Our target is a DUF5130 family protein from Actinomycetota.

Target sequence: MLAGDSLTTDDVERIEVTVARERARCGVDFSVYVGALEQGRDTALALHAELGEAADDAVLVAVDPGARSTEIVTGAKARRWVDDRACALAALAMISSLSGGDLVGGICHGLTTLGDQARHPQALHTDQP

Starting antibody Fv, with the heavy (H:) and light (L:) chains each numbered sequentially: VH: EVQLVQSGAEVKKPGESLKISCKGSGYTFTSYLIHWVRQAPGQRLEWMGSIEPKSGKPAYNQKFKDRFVFSLDTSVSTAYLQISSLKAEDTAVYYCARSYLQTLNYWGQGTTVTVSS VL: DIQMTQSPSSVSASVGDRVTITCSASQGIRIFLNWYQQKPGKAPKLLIYHAKTLQSGVPSRFSGSGSGTDFTLTISSLQPEDFATYYCQYQYAYVATFGGGTKLEIK

Structure prediction before any mutation:
């Protein structure tokens, strides 16, 4: 799930490729939102819940370019693989790139960090496309 | 522009069935939950439940788990509410609404159902 | 499971009056409380979402406040077009719950 008028078609594709690669590496469903987070984490919680039934298995990476802020929301089942430490490291990775004006690079760096820090399932199995 | 267009008014007798349609346009139908809301004459809004278009999985308010069935056909961007074994108490306006950011930000015009006995 | 208690059930007021409507949740719901206006024969219209954010096109005389369990809708100076029924609504994930409504009538 992507939002924001500042992303080109190439930007969206780069993010989507990174999402797919990290899902293949760690078995976690990532979703990306770019746009206003008017009430910070609570707005990100609302966005994550909009994923419906898939929300429990999903990690949302939400970025507000105007506020230079990020929120990472982990679904209840996804938290087994992506813990608070992984989210903190990914947020730090993203903040550095966002401060330098590299929105897409920041998002992709955060996704890669989440994938690197994820605890892989003992027998990797995904019921997601 | 986002629109939800519902099927027309229904006048039914007790024991009959009906199926209300709610066609979405101006947005990606499978990206947003559809909620169903009932309002009997002069009464409050009642949340009936929701359905996720991607999975087809409904969630029902417990009050509406019997005789009420949500379904959809994504090929025509349409959600359905089916009511079986109609009772006089089913007389109401039935609304569909699209969810976004945990709000019901777009509503159908409503379908008036009258069950007379 | 979450119950929404809305009060008062009705209010009689004059143009220019300040009106306050309250809504309480049976447990904490963070900011996930919305306000709708409904005029007779019409579908509800979203006024305020996430407790305090005005929907586009809604006049600034409407305001919302609160978080957790206790929420307030305020109309600072009533206009003739504001006479309607107002509903609070909790919504999170795939479930929602409406309050009982407040009918705002002209005095």
């Amino acid at each position: 799930m992507l939002a924001g008028d500042s992303l080109t078609t190439d930007d969206v594709e780069r993010i989507e490729v990174t999402v797919a690669r990290e899902r293949a590496r760690c078995g976690v469903d990532f979703s990306v939102y770019v746009g206003a987070l008017e009430q910070g984490r609570d707005t990100a919680l609302a966005l994550h819940a909009e994923l419906g039934e898939a929300a429990d298995d999903a990690v949302l990476v939400a970025v507000d370019p105007g506020a230079r802020s990020t929120e990472i929301v982990t679904g209840a089942k996804a938290r087994r693989w992506v813990d608070d430490r992984a989210c903190a490291l990914a947020a730090l990775a993203m903040i550095s790139s966002l401060s330098g004006g590299d929105l897409v690079g920041g998002i992709c760096h955060g996704l890669t960090t989440l994938g690197d820090q994820a605890r892989h399932p003992q027998a990797l199995h995904t019921d997601q496309p | 522009e986002v629109q939800l267009v519902q099927s027309g008014a229904e006048v039914k007798k007790p024991g009959e069935s009906l199926k209300i349609s709610c066609k979405g346009s101006g947005y990606t139908f499978t990206s947003y939950l559809i909620h169903w809301v009932r309002q009997a004459p002069g009464q409050r809004l009642e949340w009936m439940g929701s359905i996720e278009p991607k999975s087809g999985k409904p969630a029902y308010n417990q009050k509406f788990k019997d005789r009420f069935v949500f379904s959809l056909d994504t090929s025509v961007s349409t959600a359905y509410l089916q009511i079986s074994s109609l009772k006089a108490e089913d007389t109401a306006v039935y609304y569909c609404a699209r969810s976004y950011l945990q709000t019901l930000n777009y509503w159908g015009q409503g379908t008036t159902v009258t069950v007379s006995s | 499971d979450i119950q929404m208690t809305q009060s008062p059930s009705s209010v009689s007021a004059s143009v220019g009056d300040r009106v306050t409507i309250t809504c309480s949740a049976s447990q904490g719901i963070r900011i996930f409380l919305n306000w709708y206006q409904q005029k007779p024969g019409k579908a509800p219209k979203l006024l305020i979402y996430h407790a305090k954010t005005l929907q586009s096109g809604v006049p600034s005389r409407f305001s919302g406040s609160g978080s957790g369990t206790d929420f307030t809708l305020t109309i600072s100076s009533l206009q003739p077009e504001d006479f309607a029924t107002y509903y609070c609504q909790y919504q999170y994930a795939y479930v929602a719950t409406f309050g009982g409504g407040t009918k705002l009538e002209i005095k």

Every structure and binding outcome here is a computer prediction, and none has been measured.

## Design 1: L:Y92→R

We begin in CDR-L3 with L:Y92→R. The tyrosine rests against L45 and A49 on a helix of the target. Residues without a chain prefix always belong to the target.

The mutation is predicted to weaken binding sharply, so we keep the starting sequence as the parent. No reliable bound structure emerges, which leaves us without new contacts to inspect. Leucine and alanine make a nonpolar patch, and it probably suits an aromatic ring better than a flexible, charged arginine.

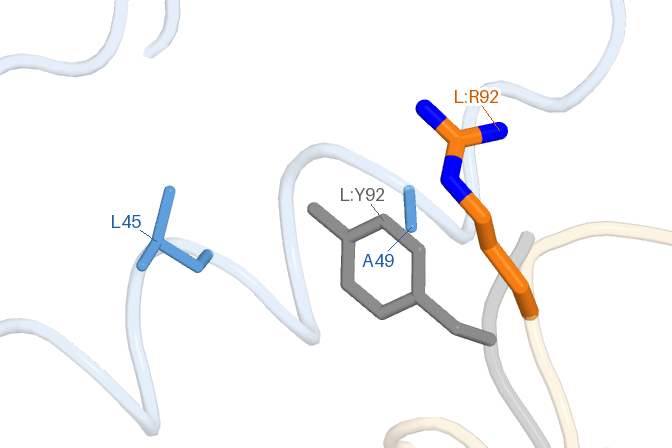
L:Y92→R near L45 and A49, with the old side chain in gray, the new one in orange and target residues in blue. These views use one predicted model apiece and draw its polar contacts as dashes; the text follows the consensus of the predictions, so the two can differ.

## Design 2: L:R30→S

Now to CDR-L1, for L:R30→S. This arginine forms a salt bridge with D42 and lies against both D42 and L45.

Predicted binding is much weaker, and the parent sequence stands. The antibody cannot be placed with confidence. Serine is short and neutral, so it likely gives up both the charge pairing and the reach to the helix.

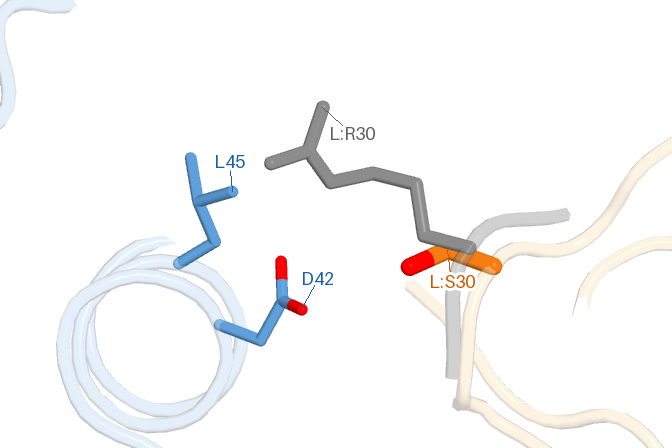
L:R30→S, shown with target residues D42 and L45.

## Design 3: H:Q102→A and L:A93→V

Here we have a pair of mutations, H:Q102→A in CDR-H3 and L:A93→V in CDR-L3. The glutamine packs against A46 and A49 and hydrogen-bonds to E50 through both its side chain and its backbone. The alanine only grazes A49.

Together they are predicted to weaken binding severely, and neither is kept. The bound structure is too uncertain to read. Alanine cannot supply glutamine's side-chain hydrogen bond, and valine may crowd its neighbors, but we can't divide the blame from this design.

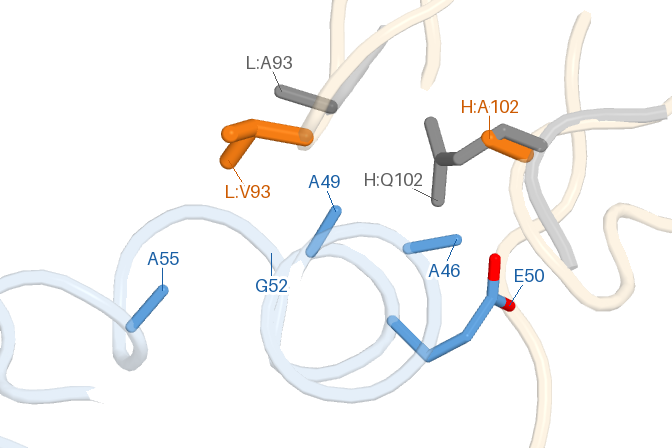
H:Q102→A and L:A93→V, with target residues A46, A49, E50, G52 and A55.

## Design 4: L:R30→N

Let's return to the arginine that pairs with D42 and touches L45. This time the mutation is L:R30→N.

We see a large predicted loss of binding, so arginine stays. Once again there is no trustworthy placement. Asparagine can donate hydrogen bonds, but like serine it is neutral and shorter than arginine. Polarity alone seems insufficient here.

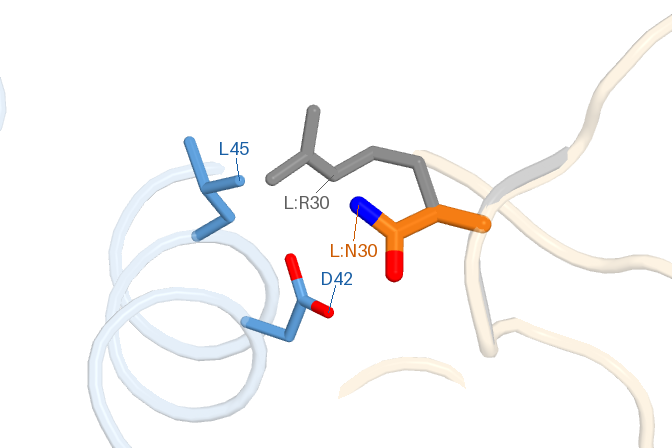
L:R30→N beside D42 and L45, with the variant overlaid on the earlier design's pose.

## Design 5: H:L101→K

Next comes H:L101→K in CDR-H3. The leucine side chain leans on L47, while its backbone hydrogen-bonds to E50.

This mutation is predicted to strengthen binding, and the design becomes the parent sequence. Lysine preserves those contacts and adds a salt bridge to E38, in a target loop. L:Y49, in the framework, also gains a hydrogen bond to E38. Think of lysine as a hydrocarbon stem with a charged tip. The likely advantage is that the stem does leucine's job while the tip reaches an acidic partner.

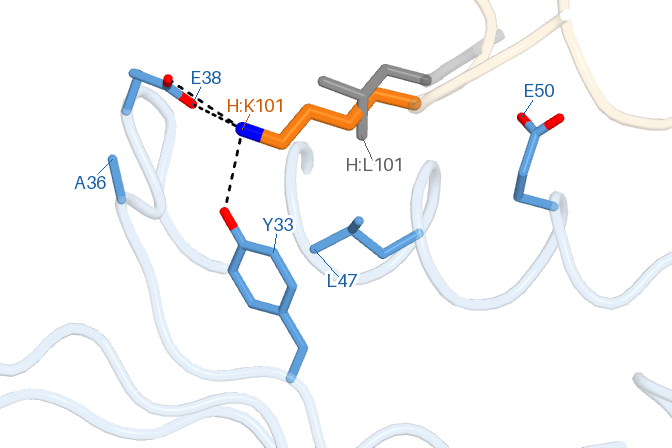
H:L101→K among target residues Y33, A36, E38, L47 and E50.

## Design 6: L:H50→N

In CDR-L2 we try L:H50→N. The histidine hydrogen-bonds to Q39 through its backbone.

The model predicts far weaker binding than for the parent sequence, and we set the mutation aside. The backbone bond survives, but L:I31 no longer packs against Q39. Perhaps the histidine ring helps hold the neighboring loops in position, although that small contact change doesn't fully explain so large a drop.

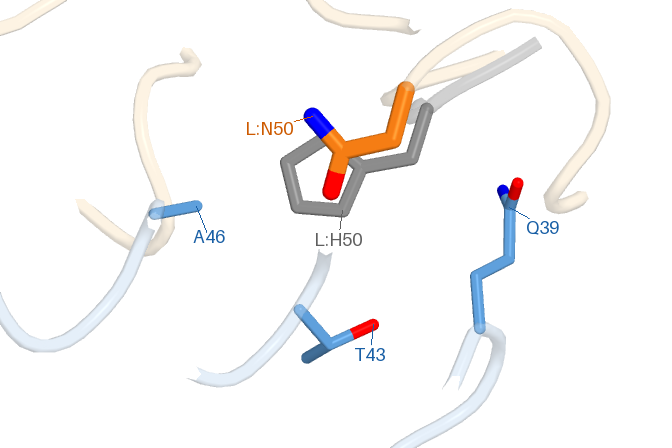
L:H50→N, shown with target residues Q39, T43 and A46.

## Design 7: H:L33→V

Over in CDR-H1, H:L33→V shortens a side chain that only brushes E50 and G52.

Predicted binding is essentially unchanged, and the parent sequence keeps its leucine. Valine still grazes E50, though no longer G52, and H:K101 loses its backbone hydrogen bond to E50. This peripheral position appears to tolerate a smaller hydrophobic residue, and that backbone bond may be dispensable.

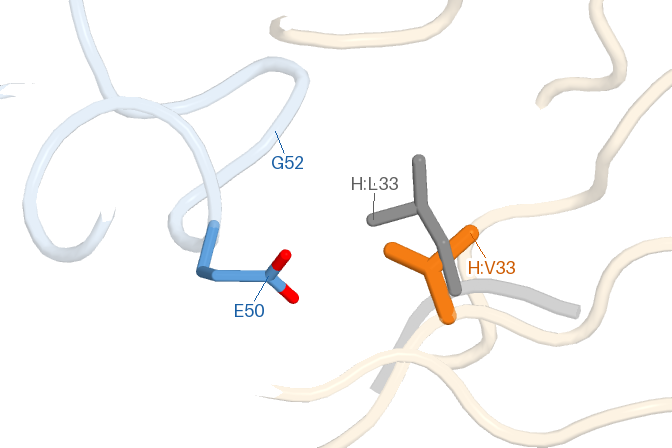
H:L33→V next to target residues E50 and G52.

## Design 8: H:Y100→S and L:R30→M

Now we combine H:Y100→S in CDR-H3 with L:R30→M. The tyrosine makes only glancing contact with Y33, L47 and E50. The arginine supplies the salt bridge to D42.

The pair is predicted to weaken binding greatly, so both are dropped. No dependable complex is obtained. Methionine is long but uncharged, which fits the idea that L:30 needs a positive charge. Be careful, though: removing the ring at H:100 could contribute as well.

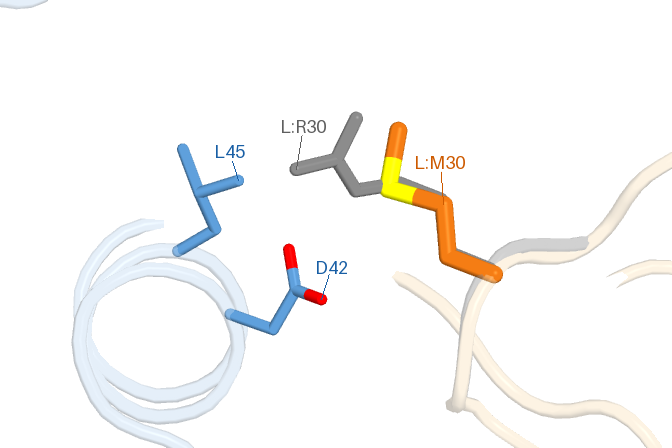
L:R30→M near D42 and L45, with the variant superimposed on the earlier design's pose.

## Design 9: L:A93→I

With L:A93→I, we change only the CDR-L3 alanine that skims A49.

The result is a steep fall in predicted binding, and alanine remains. Yet isoleucine now packs against A49, and H:E52 gains contact with E53. So more contact need not be favorable. A bulky, branched residue may strain the loop or press those acidic side chains together, but the contacts don't settle the cause. The result does suggest that valine here could have contributed to the loss in design 3.

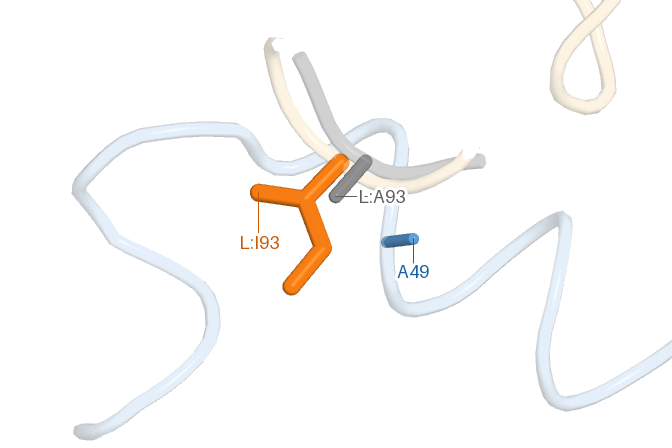
L:A93→I beside target residue A49.

## Design 10: H:Y100→H

Back in CDR-H3, H:Y100→H stands alone. Remember that this tyrosine lightly touches Y33, L47 and E50.

Binding is predicted to strengthen, giving us a new parent sequence that carries H:H100 and H:K101. Histidine itself only brushes L47 and E50, so look at its neighbors. H:K101 gains a hydrogen bond to the backbone of A36 and packs against T43, while giving up its backbone bond to E50. H:Q102 now packs against E50 too. A smaller ring plausibly lets the loop settle more closely onto the target.

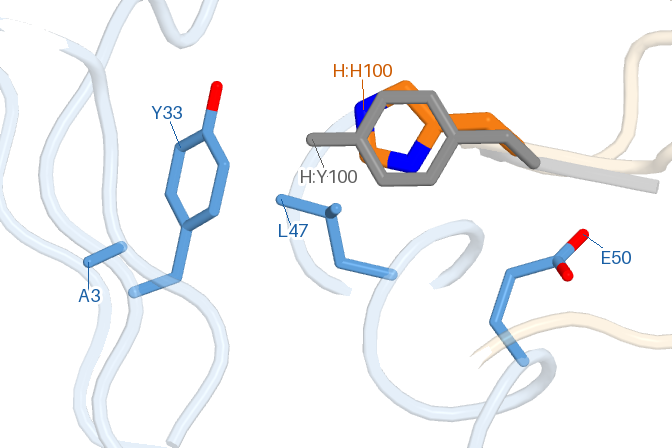
H:Y100→H with target residues A3, Y33, L47 and E50.

## Design 11: L:Y92→Q and L:Y94→D

This design changes two CDR-L3 tyrosines, with L:Y92→Q and L:Y94→D. The first covers L45 and A49. The second lies against G52 and hydrogen-bonds to the backbone of E53.

Compared with the parent sequence, predicted binding is far weaker, and we keep neither mutation. Neither new residue holds a stable contact with the target. Glutamine, like arginine earlier, is probably a poor cover for the nonpolar patch, and aspartate may be repelled by E53. Either or both could be responsible.

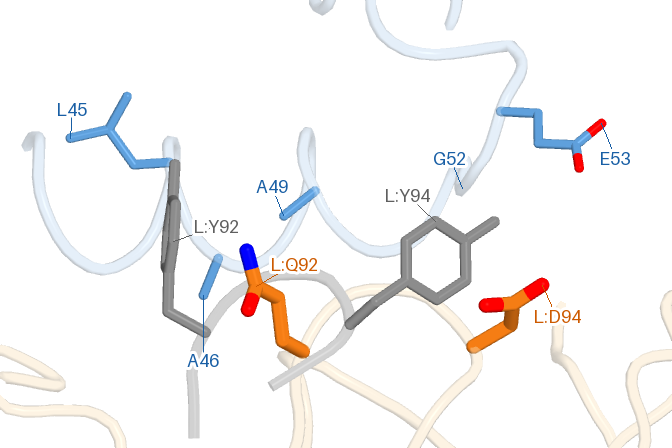
L:Y92→Q and L:Y94→D, with target residues L45, A46, A49, G52 and E53.

## Design 12: H:K101→T and L:Y94→F

Consider H:K101→T together with L:Y94→F. The lysine pairs with E38, bonds to the A36 backbone and packs against T43 and L47. The tyrosine contacts G52 and the E53 backbone.

This combination is predicted to weaken binding substantially, leaving the parent sequence in place. Threonine retains L47 and restores the backbone bond to E50, but loses A36, E38 and T43. Phenylalanine packs against G52 and E53 without the hydrogen bond. Elsewhere, H:Q102 stops packing against E50, and L:Y49 against E38. Given design 5, the missing lysine is a likely culprit, though this pair doesn't isolate it.

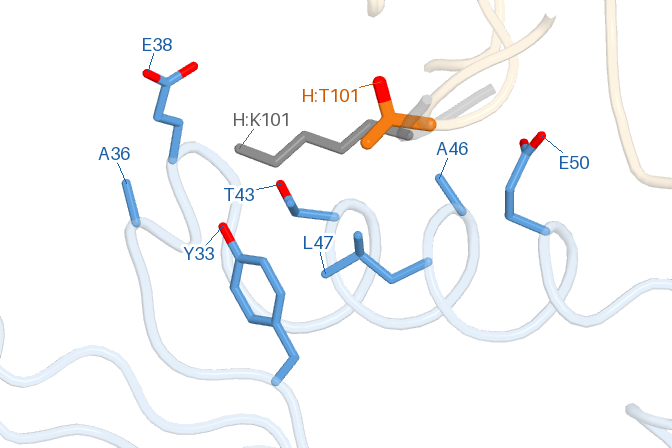
H:K101→T among target residues Y33, A36, E38, T43, A46, L47 and E50.

## Design 13: H:S99→N

We stay in CDR-H3 for H:S99→N. The serine makes a hydrogen bond to E50.

Predicted binding drops heavily, so serine is retained. Asparagine still bonds to E50, and H:K101 recovers its backbone bond there. However, H:Q102 loses its side-chain bond to E50 and its packing on A49, and H:E52 loses its bond to the E53 backbone. The larger side chain seems to keep its own interaction at its neighbors' expense.

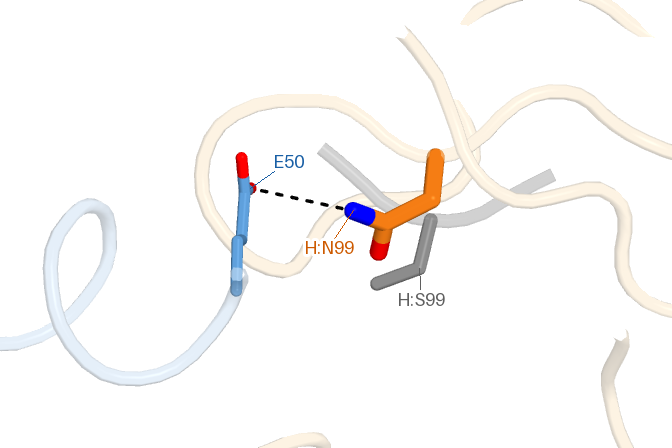
H:S99→N beside target residue E50.

## Design 14: H:L33→I and L:Y94→S

Here H:L33→I accompanies L:Y94→S. In the parent sequence, the leucine just grazes E50, while the tyrosine packs against G52 and bonds to the E53 backbone.

The pair is predicted to strengthen binding, and both mutations are carried forward. Isoleucine lightly touches E50 and G52. Serine gives up the tyrosine's contacts and only brushes A49. The contacts offer no clear explanation for the gain, and we can't credit either mutation alone. We can say that the tyrosine at L:94 appears dispensable in this setting.

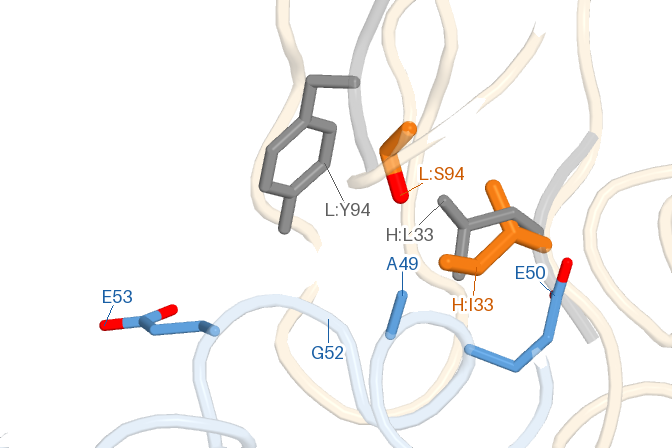
L:Y94→S and H:L33→I, with target residues A49, E50, G52 and E53.

## What the predictions favor

Design 14 is our best overall, carrying H:L33→I, H:Y100→H, H:L101→K and L:Y94→S. Its interface is modelled with confidence, and it is predicted to bind far more strongly than the starting antibody.

Final sequence: VH: EVQLVQSGAEVKKPGESLKISCKGSGYTFTSYIIHWVRQAPGQRLEWMGSIEPKSGKPAYNQKFKDRFVFSLDTSVSTAYLQISSLKAEDTAVYYCARSHKQTLNYWGQGTTVTVSS VL: DIQMTQSPSSVSASVGDRVTITCSASQGIRIFLNWYQQKPGKAPKLLIYHAKTLQSGVPSRFSGSGSGTDFTLTISSLQPEDFATYYCQYQYASVATFGGGTKLEIK

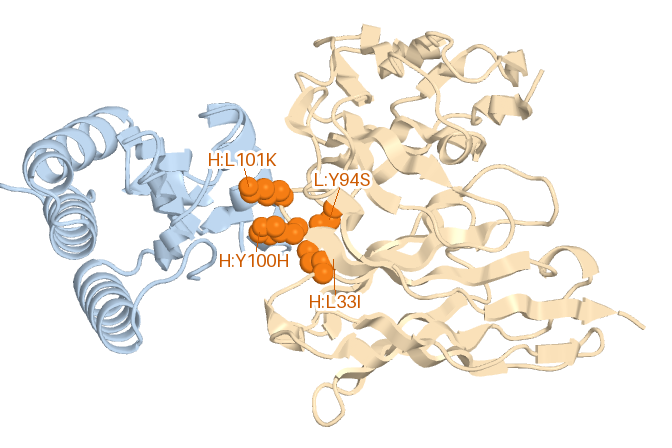
The final complex, with the target in pale blue, the binder in pale orange and side chains that differ from the start as orange spheres.

So what does this target want? The predictions favor long, positive side chains facing its acidic residues: arginine at L:30 for D42, and lysine at H:101 for E38, with its stem against T43 and L47. They favor aromatic cover for the helix, with L:Y92 over L45 and A49. L:F32 lies on A46, though it was never varied.

Around E50, the favored arrangement is a small hydrogen-bonding serine at H:99, glutamine at H:102 and a compact histidine ring at H:100. Near Q39, histidine is preferred to asparagine at L:50. There is more freedom at H:33 and L:94, where isoleucine and serine do well together.

The predictions argue against neutral replacements at L:30, flexible polar residues at L:92, and extra bulk at L:93 or H:99, even when the larger residue keeps or adds a contact.